User: I'd like to understand one surface of a bacterial acyl carrier protein, a small protein that carries growing acyl chains. A nanobody covers a stretch of its helices and loops where greasy patches sit beside acidic ones. Here are the sequences, each numbered straight along its chain.
Target: MENQEVFDKVVEILKPFAKNEEALGSISLDTSLQKDLEVNSARLVDIVLEIEDNFDIEVSDDDADQVSTVGDAVKLIVAATA
Starting nanobody: QVQLQESGGGLVQPGGSLRLSCAASGSDFEFFAMGWYRQDPGKGRELVALILDKGLKVYAGSVKGRFTISRDNAKNTVYLEMSSLKPEDTAVYYCNALLLSEDLDVEYFWGQGTQVTVSS

Predicted structure:
Amino acid sequence: MENQEVFDKVVEILKPFAKNEEALGSISLDTSLQKDLEVNSARLVDIVLEIEDNFDIEVSDDDADQVSTVGDAVKLIVAATA
Amino acid sequence: QVQLQESGGGLVQPGGSLRLSCAASGSDFEFFAMGWYRQDPGKGRELVALILDKGLKVYAGSVKGRFTISRDNAKNTVYLEMSSLKPEDTAVYYCNALLLSEDLDVEYFWGQGTQVTVSS
């Protein structure tokens, strides 16, 4: 499993939710979902659900809003597929 | 480099509890994502619980509500509190440290494993 493929899949999951399309062109691991991509905070739950479904993991209900950067999502997936 | 040493495994009755510990040697523990994985003979290794460097926790559905992962960065240690143990939890449990760099390089460090046996 290639880490670039994981990164690319995370970007693909994020695209429908991102309001800042310009920032999509410069996504890095430090890119903030809410601050940089301008994802609506109510839609963060939908993104977490997509990650859970795609990779068969469960994020703690208390921690769902702590998936705040692209790097956080990549770490979840890399760990789940280790 | 990081070296990991698990402890706390053993034999327990169904419904019982165990606490696994994983001590890390080396620097930069606070930057690692730490996880517990388990493996039965003849099966693939599966994620049990993960705790990110910022504290976000993830659980396999089969253990959610029964297992709790935590970390103590001052002691370079990650813990897995296991309760309501079932025979299907029987496995070798491995501690893992994961570091993701900005260039998408991932480094994995694995412990030697600790056996957990839940006898029926």
What does the nanobody touch there?

Expert: Its second binding loop lies along the target's acidic stretch, Glu58 to Asp63, and on to Gln66, Ser68 and Asp72. There Lys54 of the nanobody bridges to Asp72, and Asp53 pairs with the target's Lys75. The third loop covers a greasier area: Leu98, Leu100, Leu104, Val106 and Tyr108 meet target residues such as Leu29, Val74, Val78 and Ala82. All of this is modelled, the structures and the binding effects alike, and any of it could be mistaken.

User: Start with methionine in place of Leu56, arginine in place of Lys57 and arginine in place of Leu98, all together. Would I regret ordering that, binding-wise?

Expert: Probably; predicted binding gets much worse, so the starting design remains the best design so far. Leu56 rests on the target's Gln66 and Val67, Lys57 bonds through its backbone to Ser60 and Asp63, and Leu98 sits on Val78 and Ala79. With the replacements, the model finds no placement it trusts. A charged arginine against greasy Val78 and Ala79 may be the main harm, but the three aren't separated.

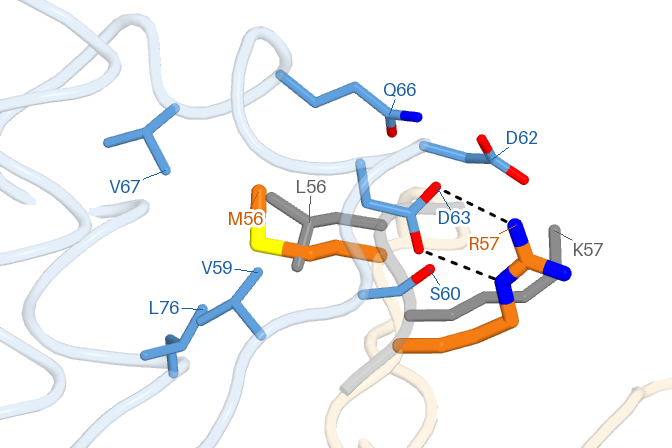
Methionine in place of Leu56 and arginine in place of Lys57, with old side chains gray, new ones orange and target residues including Ser60, Asp63, Gln66 and Val67 blue. These views use one predicted model apiece and draw its polar contacts as dashes; the text counts only contacts that most of the models share.

User: Glu102 is in the third loop. Is lysine there an upgrade?

Expert: No, more of a sidegrade: predicted binding is about the same, and the starting design stays in front. Glu102 sits near the target's Asp30, negative beside negative. Lysine removes that mismatch but only grazes Leu29 and Asp30, without a salt bridge. Meanwhile the nanobody's Lys64 loses its bridge to Asp61, which may offset any benefit.

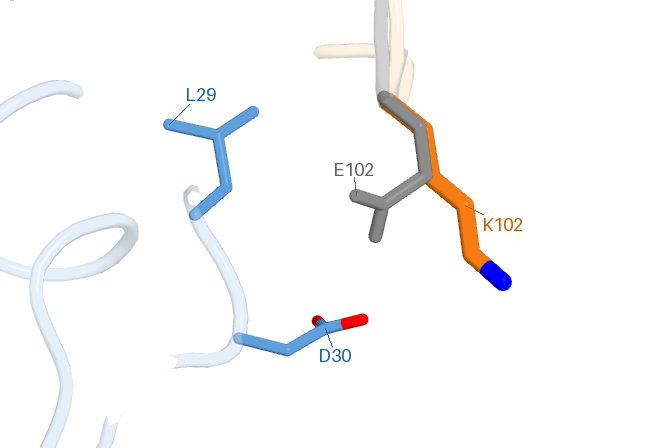
Lysine in place of Glu102, near target residues Leu29 and Asp30.

User: I'm tempted to drop a design with tyrosine in place of Leu50, aspartate in place of Leu56 and aspartate in place of Lys57. Would I miss a better binder?

Expert: No, drop it; predicted binding declines, and the starting design still leads. Leu50 touches the target's Leu76 and Ala79, while Tyr50 keeps only Ala79. Asp56 loses Gln66 and Val67 and ends up near Asp61, a like charge. Asp57 loses the backbone bonds to Ser60 and Asp63. Adding negative charge beside an acidic stretch is a likely part of the problem, though the shares can't be divided.

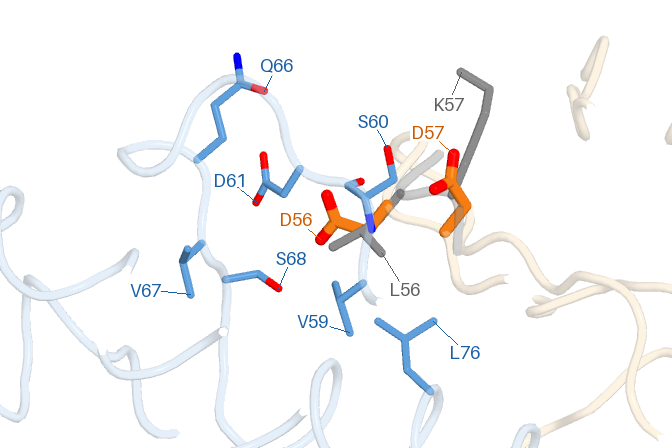
Aspartate in place of both Leu56 and Lys57, with target residues including Ser60, Asp61, Gln66 and Val67.

User: Suppose the best design so far acquires tyrosine in place of Leu52 and glutamate in place of Leu100. Which way would binding move?

Expert: Downward, most likely, and by a lot, so the starting design is kept. Leu52 packs against Asp72, Lys75 and Leu76 of the target; Leu100 covers Leu29, Val74 and Lys75. After the replacements no reliable placement emerges, so new contacts can't be read. Glutamate puts a charge where leucine met greasy Leu29 and Val74, a plausible cost, but tyrosine's share is unknown.

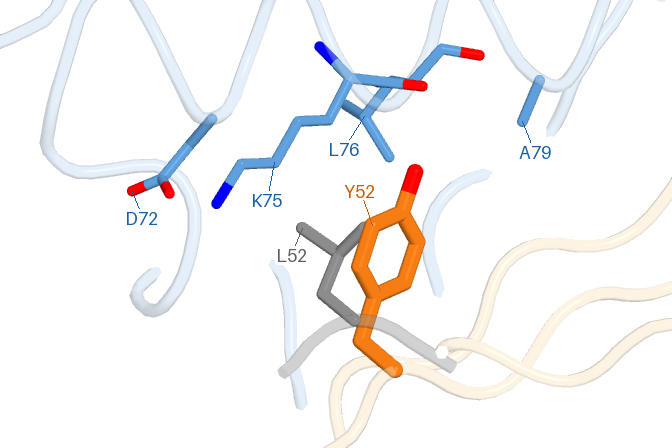
Tyrosine in place of Leu52, with target residues Asp72, Lys75, Leu76 and Ala79.

User: True or false: tyrosine in place of Asp53, proline in place of Leu56 and alanine in place of Val106 together bind the target less tightly than the best design so far does.

Expert: True; the prediction is much weaker binding, and the starting design holds its place. Asp53 forms a salt bridge with the target's Lys75, Leu56 packs on Gln66 and Val67, and Val106 on Val78. The model can't settle the new version on the surface. Uncharged tyrosine cannot keep the salt bridge, and small alanine offers Val78 less, but no single replacement can be blamed.

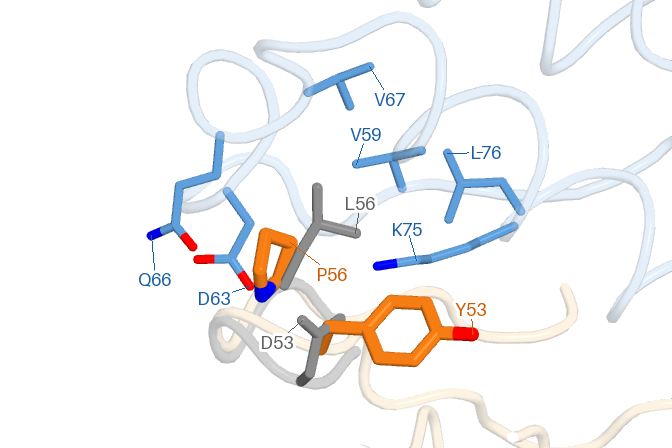
Proline in place of Leu56 and tyrosine in place of Asp53, laid onto the earlier design's pose, with target residues including Gln66, Val67 and Lys75.

User: Now a single replacement, isoleucine in place of Leu56. Keep it or drop it?

Expert: Keep it; predicted binding improves, and this becomes the best design so far. Ile56 still packs on the target's Gln66 and Val67 and now also touches Asp63. Nearby, the side chain of Lys54 gains a hydrogen bond to the backbone of Gln66. Leucine and isoleucine are equally greasy and the same size, so the benefit probably comes from shape and this slightly fuller set of contacts.

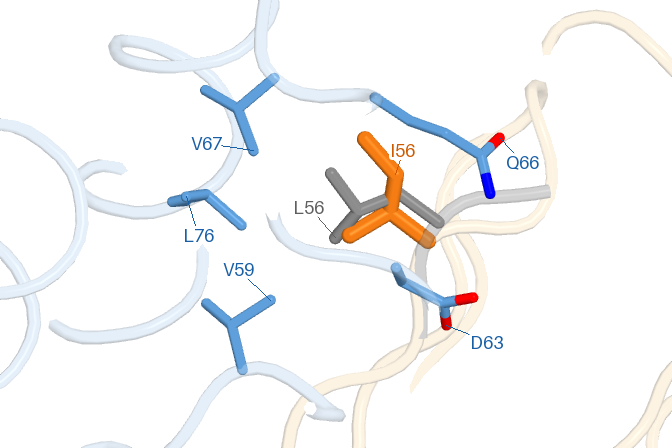
Isoleucine in place of Leu56, with target residues including Asp63, Gln66 and Val67.

User: From there, would I regret ordering leucine in place of Ile56 along with methionine in place of Glu102?

Expert: Probably; binding is predicted to get worse, so the design with Ile56 stays the best. The contacts don't make this obvious. Leu56 actually reaches more of the target, adding Val59 and Leu76, and Met102 packs on Leu29 and Asp30. Against that, Lys54 loses its bond to Gln66 and Lys64 its bridge to Asp61. Those polar losses may matter more than the extra greasy touching.

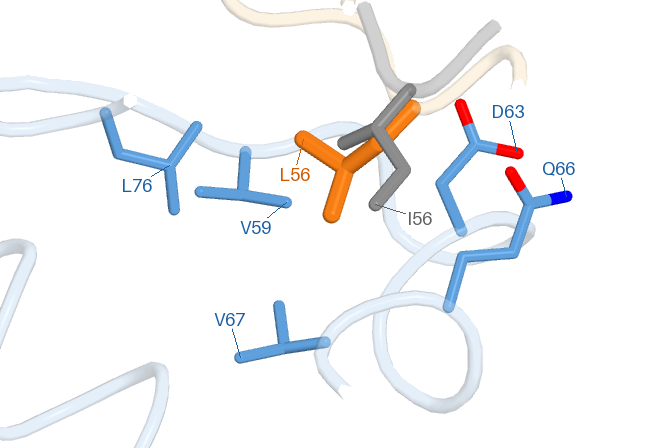
Leucine in place of Ile56, with target residues including Val59, Asp63, Gln66 and Leu76.

User: Is methionine in place of Ile56, with histidine in place of Tyr59, an upgrade?

Expert: No, a downgrade by prediction, and the Ile56 design is retained. Met56 also spreads to Val59 and Leu76, and His59 keeps the backbone pairing with the target's Glu58. What goes missing is polar: Lys54's bond to Gln66, Lys57's salt bridge with Asp63 and Lys64's with Asp61. Losing those charge pairs plausibly hurts, though which replacement causes it is unclear.

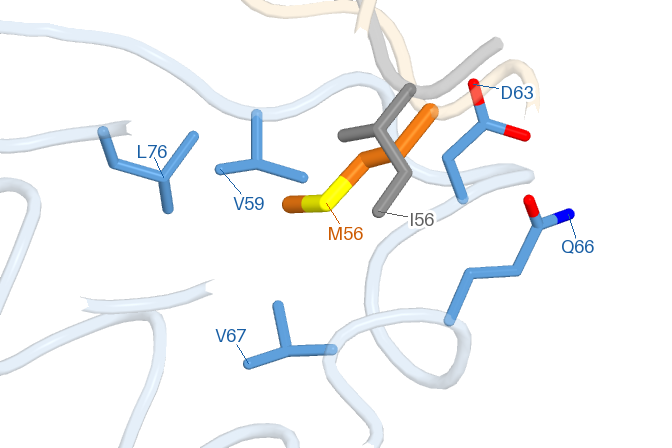
Methionine in place of Ile56, with target residues including Val59, Asp63, Gln66 and Leu76.

User: I could leave out serine in place of Ala33 combined with arginine in place of Lys57. Would that mean missing a better binder?

Expert: Yes, keep it; it is predicted to bind better and becomes the best design so far. Yet the contacts hardly explain why. Ala33, in the first loop, has no steady contact, and Ser33 merely brushes the target's Lys75. Arg57 repeats what Lys57 did: backbone bonds to Ser60 and Asp63, plus a salt bridge with Asp63. The pair earns the credit jointly.

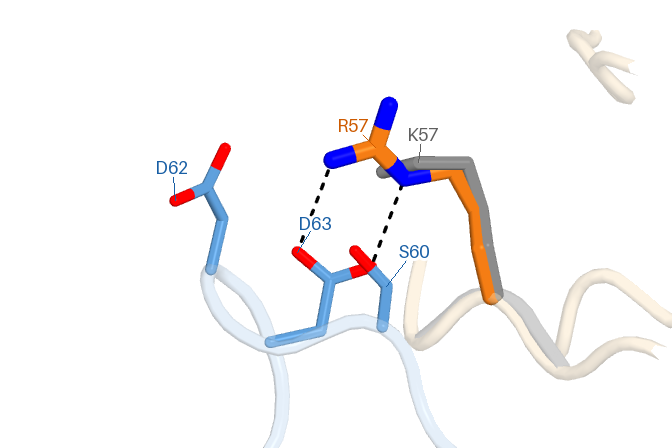
Arginine in place of Lys57, with target residues Ser60, Asp62 and Asp63.

User: Say that design acquires arginine in place of Glu102, asparagine in place of Asp105 and phenylalanine in place of Val106. Which direction would binding move?

Expert: Upward, most likely, and the trio is carried forward as the new best. Arg102 turns the like-charge mismatch with the target's Asp30 into a salt bridge and pairs with Leu29 through its backbone. Asn105 hydrogen-bonds to Asn3, which Asp105 only grazed. Phe106 keeps Asn3 and Val78 and adds Val6. Better-matched charge and a larger greasy side chain probably both help, but they weren't tested apart.

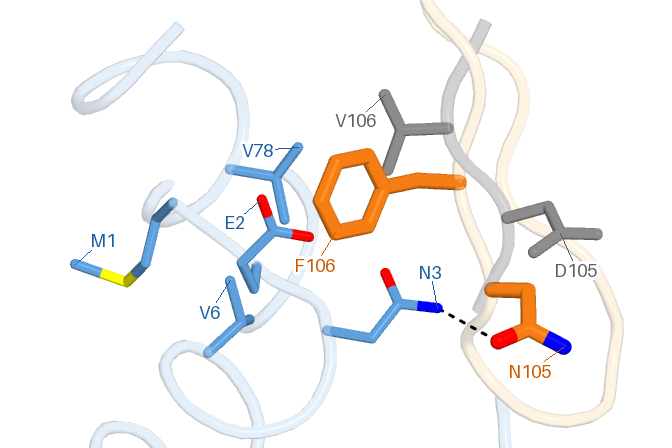
Phenylalanine in place of Val106 and asparagine in place of Asp105, with target residues including Asn3, Val6 and Val78.

User: True or false: with aspartate in place of Val58, the nanobody binds less tightly than the best design so far.

Expert: True; predicted binding is far weaker, and the best design is unchanged. Val58 packs on the target's Ile57 and Val59. With Asp58 there is no dependable placement to inspect. This replacement stands alone, so the loss belongs to it, likely because a charged side chain suits that greasy pair poorly.

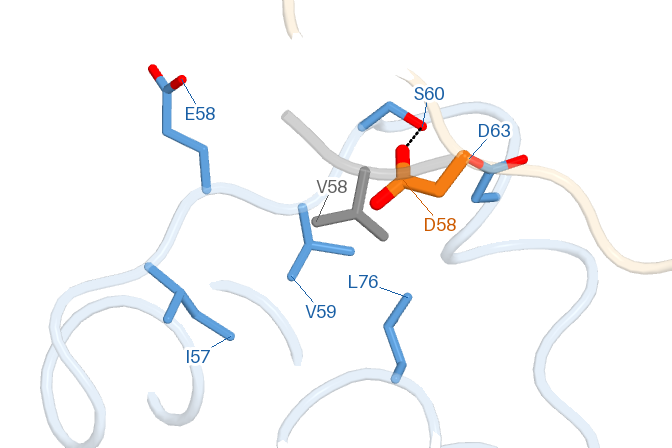
Aspartate in place of Val58, with target residues including Ile57, Glu58 and Val59.

User: Tyrosine in place of Lys54 with leucine in place of Phe106: keep or drop?

Expert: Drop it; binding is expected to suffer badly, and the previous best stands. Lys54 holds a salt bridge with the target's Asp72 and hydrogen bonds to Ser68 and Gln66; Tyr54 only skims Gln66 and Asp72. Leu106 keeps Val78 but loses Asn3 and Val6. Losing lysine's charge opposite Asp72 is a likely cost, with the smaller side chain at 106 perhaps adding to it.

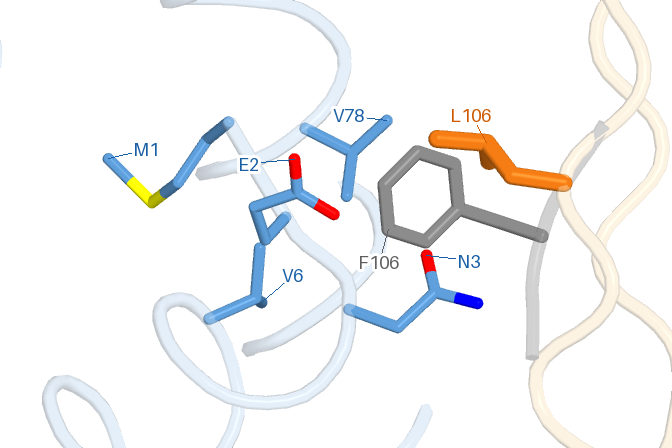
Leucine in place of Phe106, with target residues including Asn3, Val6 and Val78.

User: Would valine in place of Ile56, lysine in place of Arg57 and methionine in place of Phe106 be something I'd regret ordering?

Expert: Probably; the prediction is worse binding, so nothing is carried forward. Val56 lets go of the target's Val67, and Met106 lets go of Val6. Lys57 keeps every contact Arg57 had, so the visible losses lie at the other two positions. Less greasy coverage there is a reasonable suspect, but the combination hides each share.

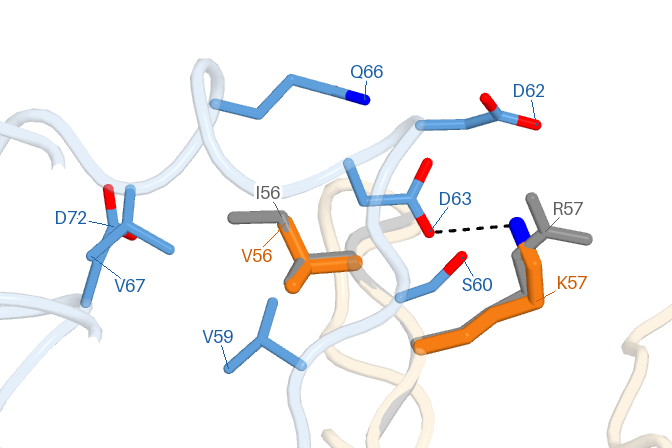
Lysine in place of Arg57 and valine in place of Ile56, with target residues including Ser60, Asp63, Gln66 and Val67.

User: Is leucine in place of Ile56, valine in place of Phe106 and alanine in place of Tyr108 an upgrade?

Expert: No, a predicted downgrade, and the best design stays put. Leu56 loses Asp63, and Val106 loses Val6. Tyr108 packs on the target's Val78 and Ala82 and bonds to the backbone of Val78; Ala108 has no steady contact at all. Lys64 regains its bridge to Asp61, evidently not enough to compensate. Alanine's small size probably contributes, alongside the other two changes.

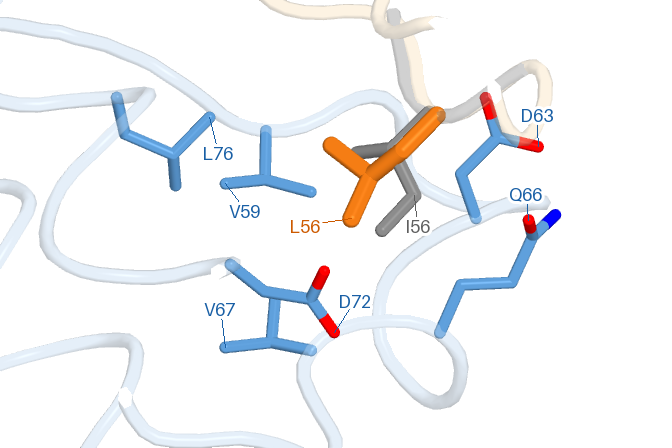
Leucine in place of Ile56, with target residues including Asp63, Gln66 and Val67.

User: I'm inclined to skip histidine in place of Phe106, on its own. Would I lose a better binder?

Expert: No, skip it; binding is predicted to fall sharply, and Phe106 stays. His106 gains a hydrogen bond to the target's Asn3 and still packs on Asn3 and Val78, but it loses Val6. Elsewhere, Arg102 drops its backbone pairing with Leu29. A more polar ring likely suits this greasy spot less well, though the contacts alone don't account for so large a drop.

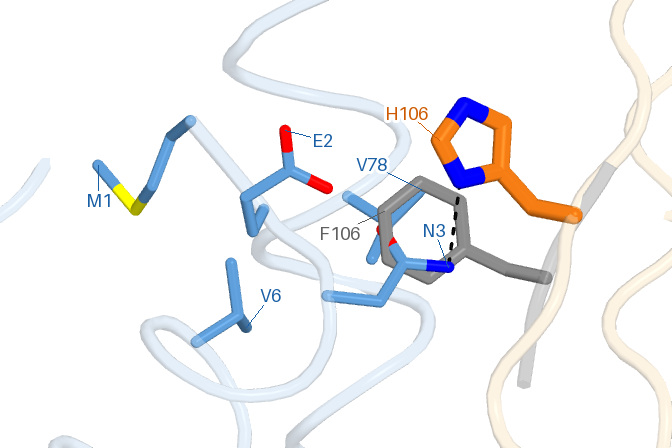
Histidine in place of Phe106, with target residues including Asn3, Val6 and Val78.

User: If the best design so far took on phenylalanine in place of Leu104 and tryptophan in place of Tyr108, where would binding go?

Expert: Downward, most likely, so the best design is again unchanged. Phe104 gains Phe7 and a backbone bond to Asn3 but loses Val74. Trp108 adds Ala79 but gives up the bond to Val78's backbone. Arg102 also loses its backbone pairing with Leu29. The extra bulk may disturb neighbouring contacts, and the two replacements can't be told apart.

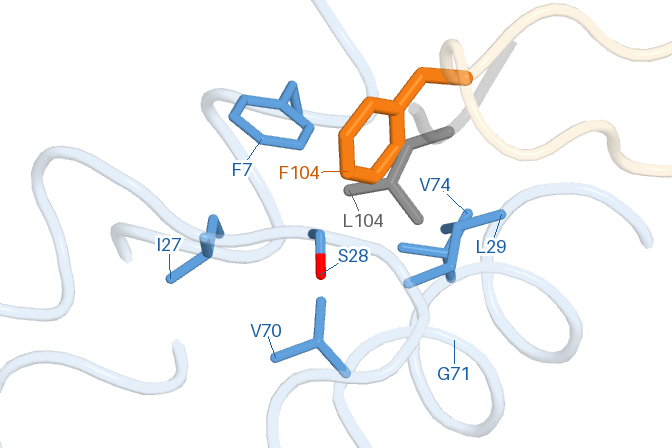
Phenylalanine in place of Leu104, with target residues including Phe7, Ile27, Leu29 and Val74.

User: True or false: phenylalanine in place of Tyr108 makes the nanobody bind less tightly than the best design so far.

Expert: False; predicted binding is roughly equal, so Tyr108 simply stays. Phe108 loses the hydrogen bond to the target's Val78 backbone but keeps the packing on Val78 and Ala82. That suggests the aromatic packing matters more here than the hydrogen bond.

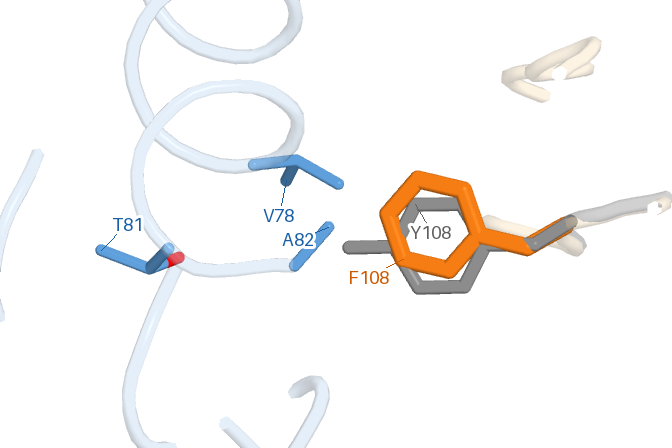
Phenylalanine in place of Tyr108, with target residues Val78, Thr81 and Ala82.

User: So which design ends up best, and what does this target want from a binder?

Expert: The overall best carries Ser33, Ile56, Arg57, Arg102, Asn105 and Phe106, and is predicted to bind far better than the starting design.
Final nanobody: QVQLQESGGGLVQPGGSLRLSCAASGSDFEFFSMGWYRQDPGKGRELVALILDKGIRVYAGSVKGRFTISRDNAKNTVYLEMSSLKPEDTAVYYCNALLLSRDLNFEYFWGQGTQVTVSS

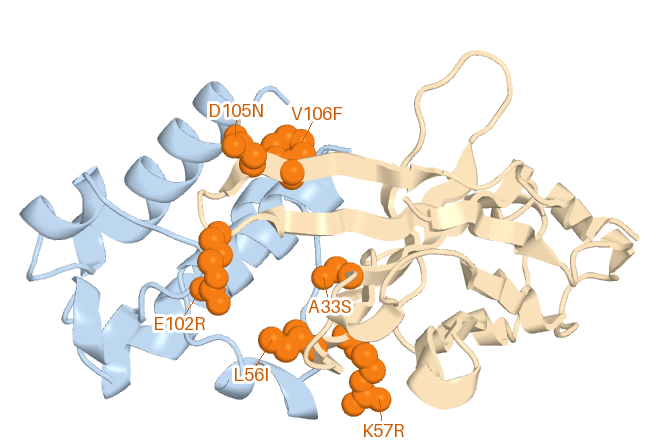
The whole final complex, with the target pale blue, the nanobody pale orange and the side chains that differ from the start shown as orange spheres.

User: And the lessons, position by position?

Expert: The predictions favor matching each patch in kind. Toward the acidic stretch and Asp72, they favor positive side chains: Lys54, and lysine or arginine at 57. Asp53 suits the target's Lys75. Position 56 wants a greasy side chain, isoleucine above all; it beat leucine directly, while methionine and valine were tried only in company. Val58 should stay greasy, since aspartate alone is predicted to be ruinous.

In the third loop, keep leucine at 98, 100 and 104, though their alternatives never came alone. Position 106 favors phenylalanine: histidine alone fares much worse, and smaller or more flexible side chains appeared only in losing combinations. At 108, tyrosine and phenylalanine look equivalent. Arginine at 102 is promising opposite Asp30, but its benefit arrived with Asn105 and Phe106, and lysine there earlier changed nothing.

Above all, avoid negative charge facing the acidic stretch and charged side chains on the greasy patches. And don't judge by contacts alone: some replacements touched more of the target and were still predicted to bind worse.